# Substitutions in an antibody Fv against an XRE family transcriptional regulator

The target is an XRE family transcriptional regulator from Burkholderiales, possibly a single domain of it.

Target sequence: MQSSRLNPPAQKDLRRAFAEAIVERRNELAVSQEMLAEACDLSVSYVSLLERGQRNLTVYSAAKLAAALGMQTSQLVLLAEAKLKNLKRQ

Starting Fv, numbered sequentially along each chain: VH: QVQLQQPGTDLVKPGASVKLSCKASGYTSNIVFLHWVKQRPGQGLEWIGNILIRNGKTNQNEKFKNKATLTVDKSSSTAYMHLSSLTSEDSAVYYCAIYYRGEEYWGQGTTLTVSS VL: DIVMTQSQKFMSTSVGDRVSVTCKASQNIGSYLAWYQQKPGQSPKALIYSASNRFSGVPDRFTGSGSGTDFTLTISDVQSEDLTEYFCEQGYARPLTFGGGTKLEIK

Predicted structure:
């Protein structure tokens, strides 16, 4: 069994990980920030802040973004966790 | 379960226009973006563009900007691609595709033949 | 446009073997690479996204690897149903572009 002590990622690293996951998926769909924002009923500025790692992603916003990106919320989180792992290795 | 229905074949003459359809069935209210892809034998796959179902906004490959026009009719859950000024180079299989809940759904493709 | 090159149009293999299909991008695309399988007369089926992540229902024998410009789809323990065509797609920049395809044939 691994250590029971919690070791959560830094807030900055988590914001960057989700930003990278959203950017990657949006690019794979060939969708602009404006189109993604319109699909989610979010402002373009909010989507831009998320993609620059300058806003914490709420669970509700994550669900809306995942749906528009053609994925389950859990899949978006998994992609972000993969990005977080790469950040720690660097 | 979402399904995308496309006519199997269409035969047209050079210089004419054609409107290809992609009808969605199943949980269609959750379809957000729809993509079109061209496949010619020996030439591989080419991305044509996509459309936001809610309002019809499109992103298109510049190669197809004067060839293809993408539209959607939300009341019938049907996406359309209008191809103009047809030549033999437009003979291909045309697919529509969507992403929903982590899965990709493709239509069966429409085989378009442009021949006199 | 980003050019995706699959240098081998045909590859011969046998059931039970390990085979690797390669794809090279004309510029750094990070991990924005997908792999597709297409059987004759059928629409493409997505296998791998983000270079190495399997889609739901894709057997473990399919493994994606690589980043930057060089990518590989490896099929371990090849099955008869795997003897078909595979192609890559970059999702880094518009327009989305595809490799020319690699057809696996029985040896």

All structures and outcomes here are computed predictions, not measurements, and real binding may differ.

## Variant 1: VH Val32Tyr, VL Ser50Thr and VL Leu96Ile

In the starting design, the first parent, VH Val32 rests against target Ala68, VL Ser50 hydrogen-bonds to target Glu24 and Glu28, and VL Leu96 touches target Ala30. Incorporating tyrosine, threonine and isoleucine, respectively, is predicted to reduce affinity sharply, so the parent stays. No reliable binding arrangement emerges, and the loss cannot be assigned to any one substitution.

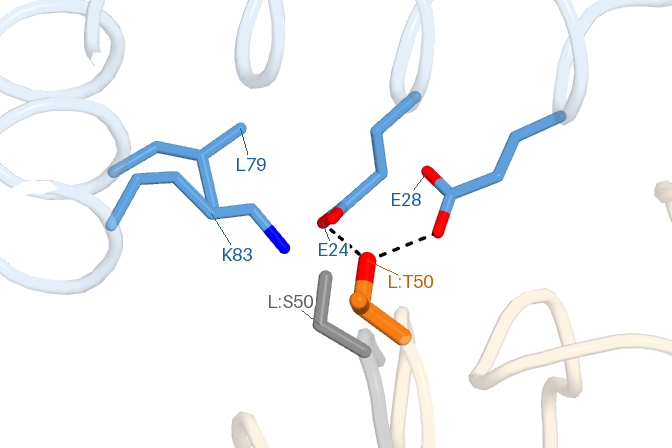
VL Ser50Thr, with the old side chain gray, the new one orange, and target Glu24, Glu28, Leu79 and Lys83 blue. Only one of the repeated predictions is pictured each time, with dashes for its possible hydrogen bonds; the text counts only contacts that most of the models share.

## Variant 2: VH Arg54Leu

VH Arg54, in CDR-H2, forms a salt bridge with target Asp41 and a hydrogen bond to the backbone of target Glu38. Following the change to leucine, predicted binding is greatly reduced. The Fv cannot be placed with confidence, plausibly because a hydrocarbon side chain can supply neither polar interaction.

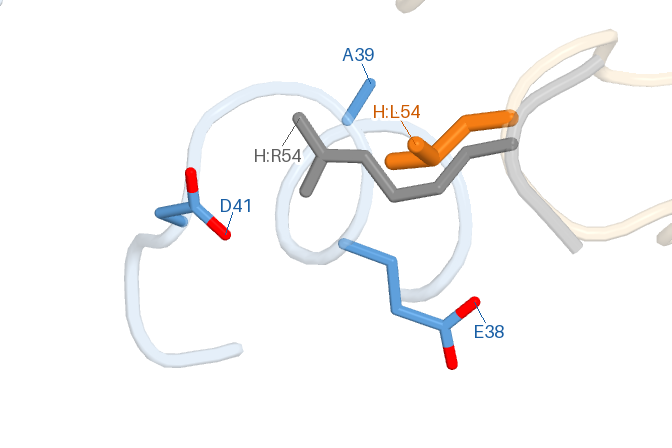
VH Arg54Leu laid onto the parent's pose, with target Glu38, Ala39 and Asp41.

## Variant 3: VH Lys57Leu and VH Arg101Gln

VH Lys57, in CDR-H2, forms salt bridges with target Glu34 and Glu38. VH Arg101, in CDR-H3, shares a backbone hydrogen bond with target Gly70 and leans on target Gln72. Carrying leucine and glutamine here, the Fv is expected to be a stronger binder, and it becomes the parent.

VH Leu57 lies along target Glu34, Met35 and Glu38, while VH Gln101 keeps both of the arginine's contacts. VH Phe33 also reaches target Ala68, and VH Leu52 reaches target Glu38. Nonpolar packing along this helix may be worth more than salt bridges that compete with water, though neither substitution is tested alone.

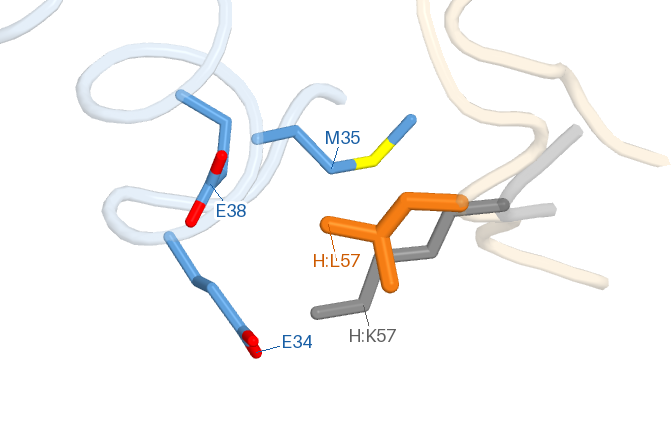
VH Lys57Leu with target Glu34, Met35 and Glu38.

## Variant 4: VH Val32Lys, VH Asn50Tyr and VL Leu96Asp

VH Val32 touches target Ala68, VH Asn50 hydrogen-bonds to the backbone of target Leu29 and Ala30, and VL Leu96 sits against that same alanine. Our model estimates that these substitutions together diminish binding severely. It finds no dependable complex. Charges at nonpolar contacts and a bulky ring replacing a compact amide are all possible causes.

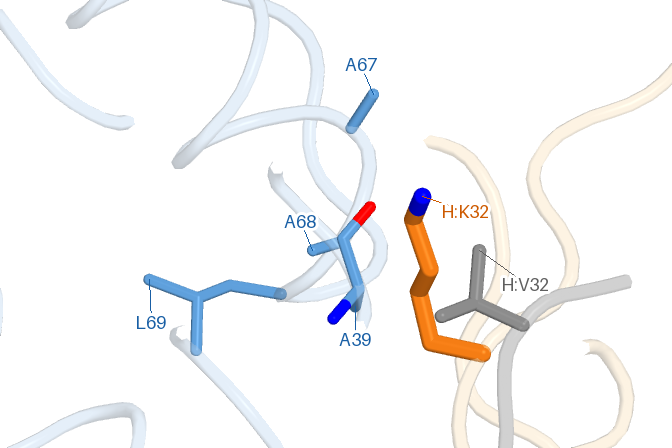
VH Val32Lys laid onto the parent's pose, with target Ala39, Ala67, Ala68 and Leu69.

## Variant 5: VL Ser50Asp

VL Ser50, in CDR-L2, hydrogen-bonds to target Glu24 and Glu28, one helical turn apart. The prediction places the aspartate variant below the parent. Its carboxylate sits close to both glutamates, so repulsion probably replaces hydrogen bonding. Elsewhere, VH Ile31 and VH Arg54 gain contacts with target Ala39, while VH Val32 loses target Ala68.

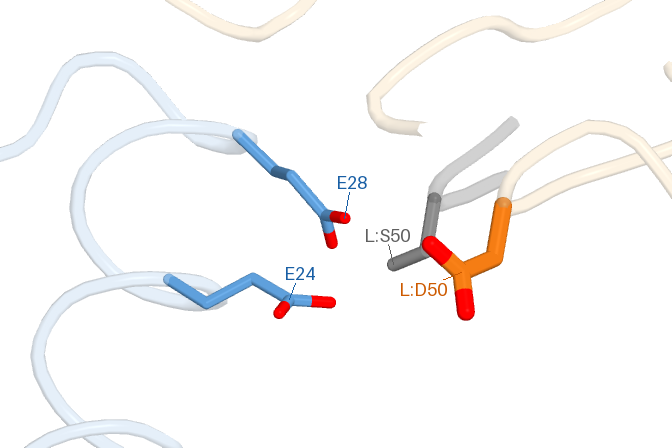
VL Ser50Asp with target Glu24 and Glu28.

## Variant 6: VL Tyr32Arg

VL Tyr32, in CDR-L1, lies against target Glu24 and Asn27. Predicted affinity after the change to arginine: improved, making this the parent. VL Arg32 keeps only the packing against target Glu24, so the contacts alone do not explain the gain. A positive charge may suit this acidic helix even without a defined salt bridge.

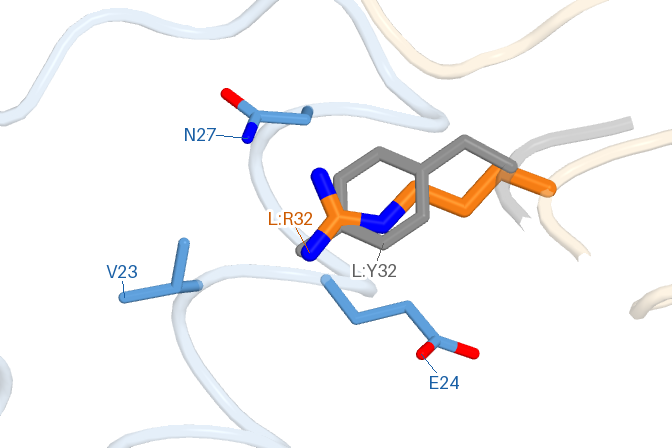
VL Tyr32Arg with target Val23, Glu24 and Asn27.

## Variant 7: VH Arg54Gly

VH Arg54 still holds target Asp41 and the backbone of target Glu38. Incorporating glycine is expected to reduce affinity, and the parent stays. VH Gly54 makes no lasting contact, although VH Ile31 picks up target Ala68. As with leucine, losing the charged hydrogen-bond donor is the likely cost.

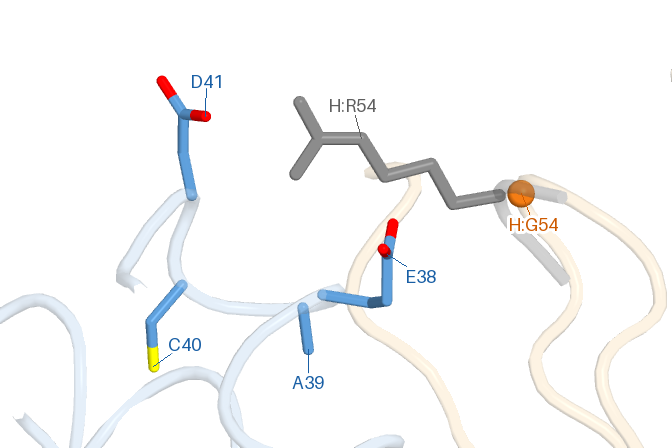
VH Arg54Gly with target Glu38, Ala39, Cys40 and Asp41.

## Variant 8: VH Asn50Gly and VH Leu52Asn

In CDR-H2, VH Asn50 bonds to the backbone of target Leu29 and Ala30, and VH Leu52 covers target Glu38 and Ala39. Following both substitutions, modelled binding is far weaker. The complex is too uncertain to read contacts from. Glycine removes a hydrogen-bonding amide and asparagine makes a nonpolar contact polar, so either or both could be responsible.

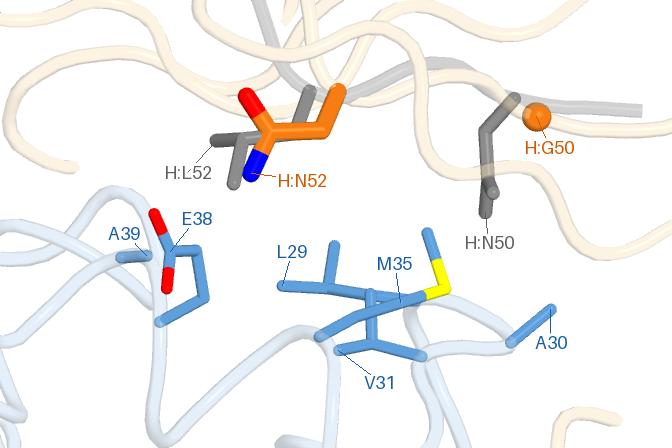
VH Leu52Asn and VH Asn50Gly with target Leu29, Ala30, Val31, Met35, Glu38 and Ala39.

## Variant 9: VH Glu103Tyr

VH Glu103, in CDR-H3, only grazes target Gly70. Carrying tyrosine here, the Fv is predicted to bind more strongly and becomes the parent.

VH Tyr103 is just as marginal a contact, and the gains appear in the other chain. VL Ser31 now hydrogen-bonds to target Glu24 and Lys83, and VL Tyr49 meets target Arg25. The effect seems indirect, perhaps from a small shift in docking or from removing a negative charge from an Fv that faces several acidic residues.

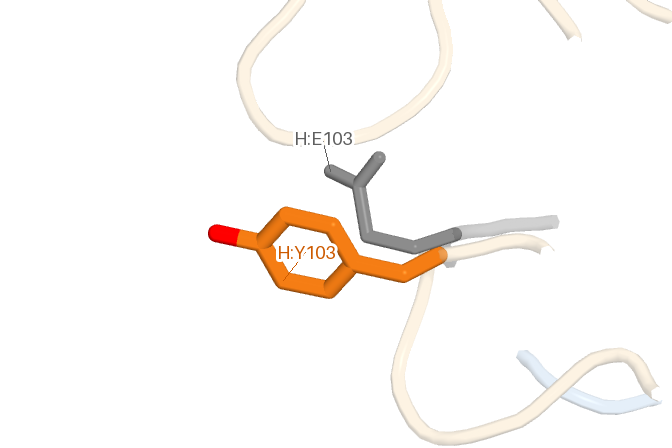
VH Glu103Tyr, with no target residue near enough to draw.

## Variant 10: VH Phe33Tyr

VH Phe33, in CDR-H1, sits in a nonpolar patch formed by target Val31, Met35, Ala39 and Ala68. Our model estimates that tyrosine diminishes binding. The ring gains target Leu29 but leaves both alanines, while VH Leu52 loses target Ala39 and VH Asn59 loses target Met35. The added hydroxyl probably fits this patch poorly and displaces the ring.

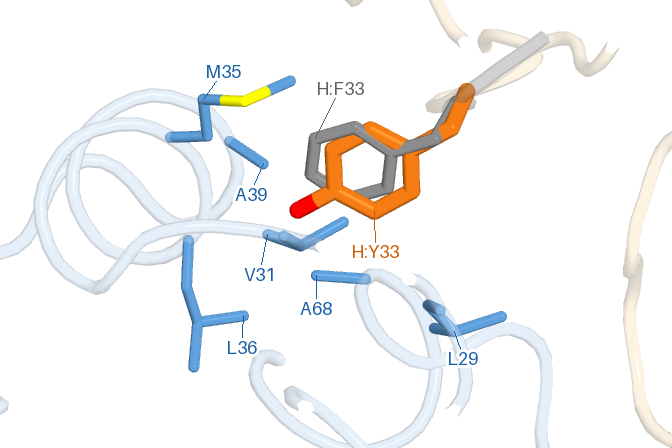
VH Phe33Tyr with target Leu29, Val31, Met35, Leu36, Ala39 and Ala68.

## Variant 11: VH Gly102Thr, VL Phe55Met and VL Ser56Leu

VH Gly102, in CDR-H3, shares a backbone hydrogen bond with target Gly70. In CDR-L2, VL Phe55 brushes target Arg25 and VL Ser56 hydrogen-bonds to target Gln75. The calculation places this variant far below the parent.

None of the new residues holds a contact. VH Phe33 also loses target Ala68, and VL Ser31 loses its hydrogen bonds. Threonine may hinder the close backbone approach that glycine allows, but the missing serine hydroxyl could matter too.

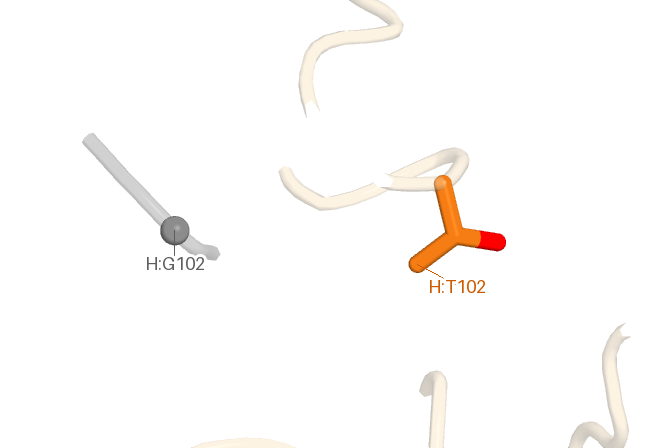
VH Gly102Thr, with the parent laid onto the new pose and no target residue near enough to draw.

## Variant 12: VH Ile53Leu and VL Ser31Thr

VH Ile53 has no persistent target contact, while VL Ser31, in CDR-L1, hydrogen-bonds to target Glu24 and Lys83. Computed affinity after both substitutions: about unchanged, so the parent stays. VL Thr31 makes the same bonds, presumably because it retains a hydroxyl, and VH Leu53 remains uninvolved.

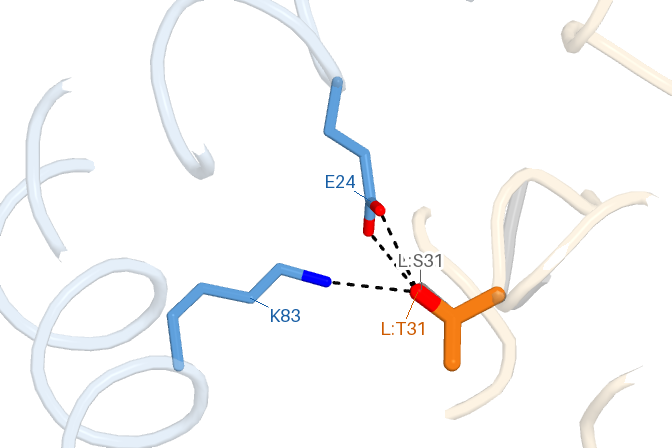
VL Ser31Thr with target Glu24 and Lys83.

## Variant 13: VH Gly102Tyr, VL Phe55Leu and VL Tyr92Leu

VH Gly102 pairs with the backbone of target Gly70, while VL Phe55 and VL Tyr92 only skim target Arg25 and Asn27, respectively. Incorporating these substitutions is predicted to reduce affinity greatly.

All three positions disengage. VH Tyr100 gains target Arg25 and Leu29, but VH His35 loses that leucine and VH Phe33 loses target Ala39 and Ala68. A side chain at VH 102 again seems disruptive, although both variants that add one also replace VL Phe55, leaving the cause unresolved.

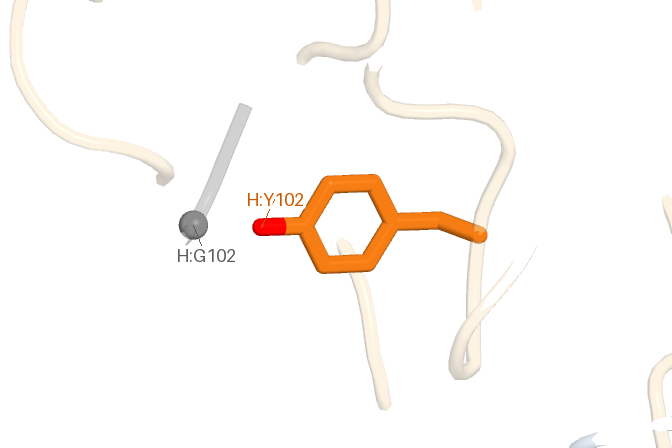
VH Gly102Tyr, with the parent laid onto the new pose and no target residue near enough to draw.

## Variant 14: VH Arg54Lys, VH Tyr99Val and VH Glu104Asp

VH Arg54 engages target Asp41 and the backbone of target Glu38. In CDR-H3, VH Tyr99 rests on target Leu29, and VH Glu104 has no stable contact. Following these substitutions, predicted binding is enhanced, and the variant becomes the parent.

VH Lys54 preserves the salt bridge and hydrogen bond, which leucine and glycine cannot offer. VH Val99 touches target Gly70 as well as Leu29, while VH Asn59 loses target Met35. The smaller valine may let the loop settle closer, but its contribution is not isolated.

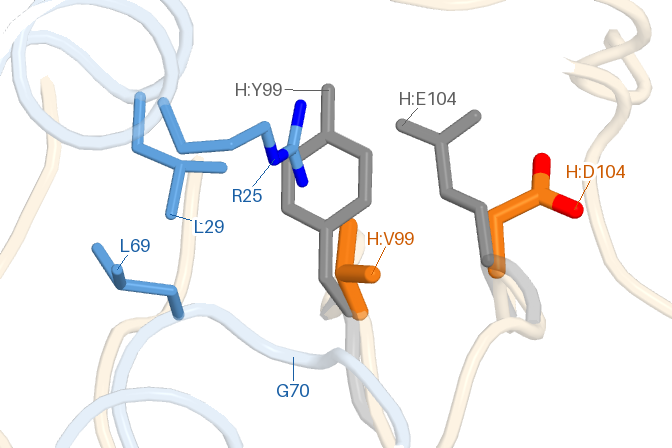
VH Tyr99Val and VH Glu104Asp with target Arg25, Leu29, Leu69 and Gly70.

## Variant 15: VH Tyr100Leu

VH Tyr100, in CDR-H3, makes only glancing contact with target Gly70. Carrying leucine, the Fv is expected to bind much like the parent, which is retained. VH Leu100 is equally peripheral, and VH Asn59 regains target Met35. The aromatic ring apparently contributes little here.

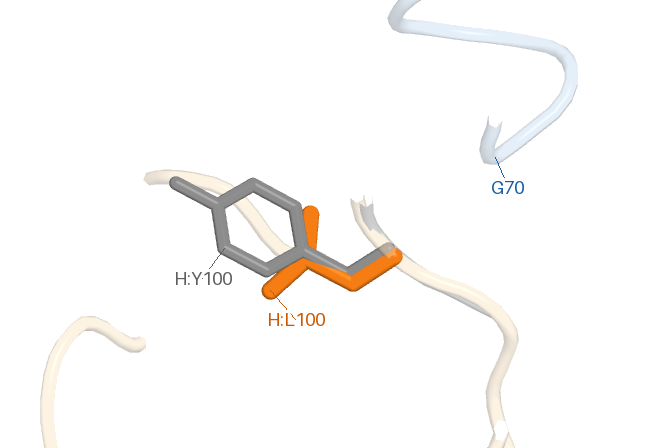
VH Tyr100Leu with target Gly70.

## Variant 16: VL Asn53Thr and VL Arg94Ile

VL Asn53, in CDR-L2, lightly touches target Leu78 and Leu79, and VL Arg94, in CDR-L3, lies against target Ala30. Our model estimates that the pair leaves binding about the same, so neither is kept.

VL Thr53 has no regular partner, while VL Ile94 retains target Ala30, suggesting that this contact needs carbon surface more than charge. VH Asn59 picks up target Met35, and VL Arg32 picks up target Asn27.

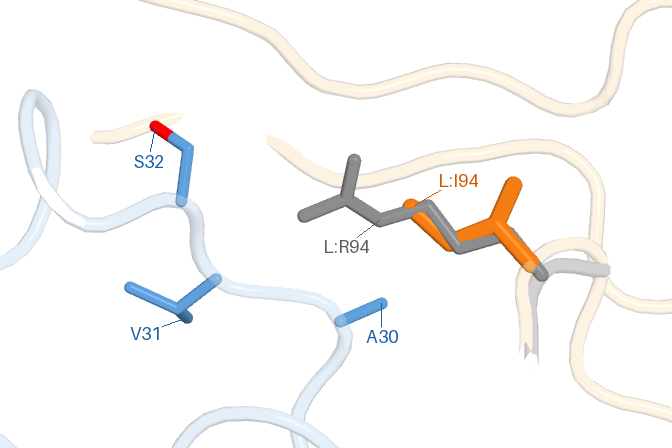
VL Arg94Ile with target Ala30, Val31 and Ser32.

## The resulting design

Variant 14 is the best overall, with a confidently modelled interface and predicted binding far better than at the start. It carries VH Arg54Lys, Lys57Leu, Tyr99Val, Arg101Gln, Glu103Tyr and Glu104Asp, together with VL Tyr32Arg.

Final sequence: VH: QVQLQQPGTDLVKPGASVKLSCKASGYTSNIVFLHWVKQRPGQGLEWIGNILIKNGLTNQNEKFKNKATLTVDKSSSTAYMHLSSLTSEDSAVYYCAIVYQGYDYWGQGTTLTVSS VL: DIVMTQSQKFMSTSVGDRVSVTCKASQNIGSRLAWYQQKPGQSPKALIYSASNRFSGVPDRFTGSGSGTDFTLTISDVQSEDLTEYFCEQGYARPLTFGGGTKLEIK

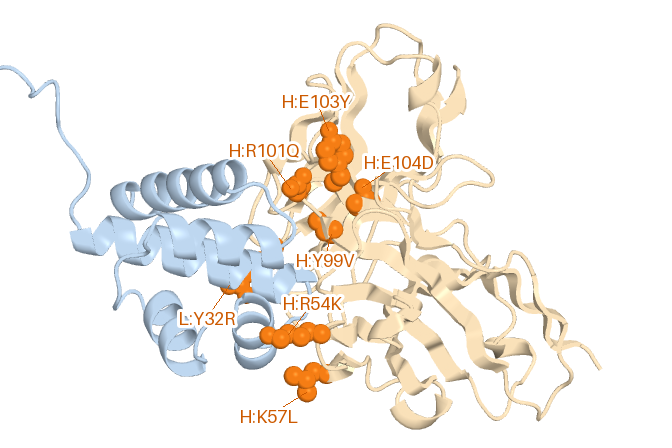
The whole final complex, with the target pale blue, the Fv pale orange and side chains that differ from the start as orange spheres.

## What the predictions favor

The predictions favor nonpolar side chains over target Leu29, Ala30, Val31, Met35, Ala39 and Ala68. Phenylalanine is preferred to tyrosine at VH 33, supported by VH Val32, VH Trp47, VH Leu52 and VL Leu96. VH Leu57 and VH Val99 extend this packing, though each arrives with other substitutions.

The target's backbone is held at Leu29 and Ala30 by VH Asn50, at Ala30 by VH Asn59, and at Gly70 by the main chain of VH Gln101 and Gly102. Its acidic residues favor donors and positive charge: lysine or arginine at VH 54, serine at VL 50, serine or threonine at VL 31, and arginine at VL 32. Tyrosine is favored over glutamate at VH 103, apparently indirectly.

The predictions argue against an acid at VL 50, an added hydroxyl at VH 33 and loss of the positive charge at VH 54. Less certainly, since the evidence comes from combined substitutions, they also discourage replacing VH Asn50 or Gly102 and altering VH Val32 or VL Leu96.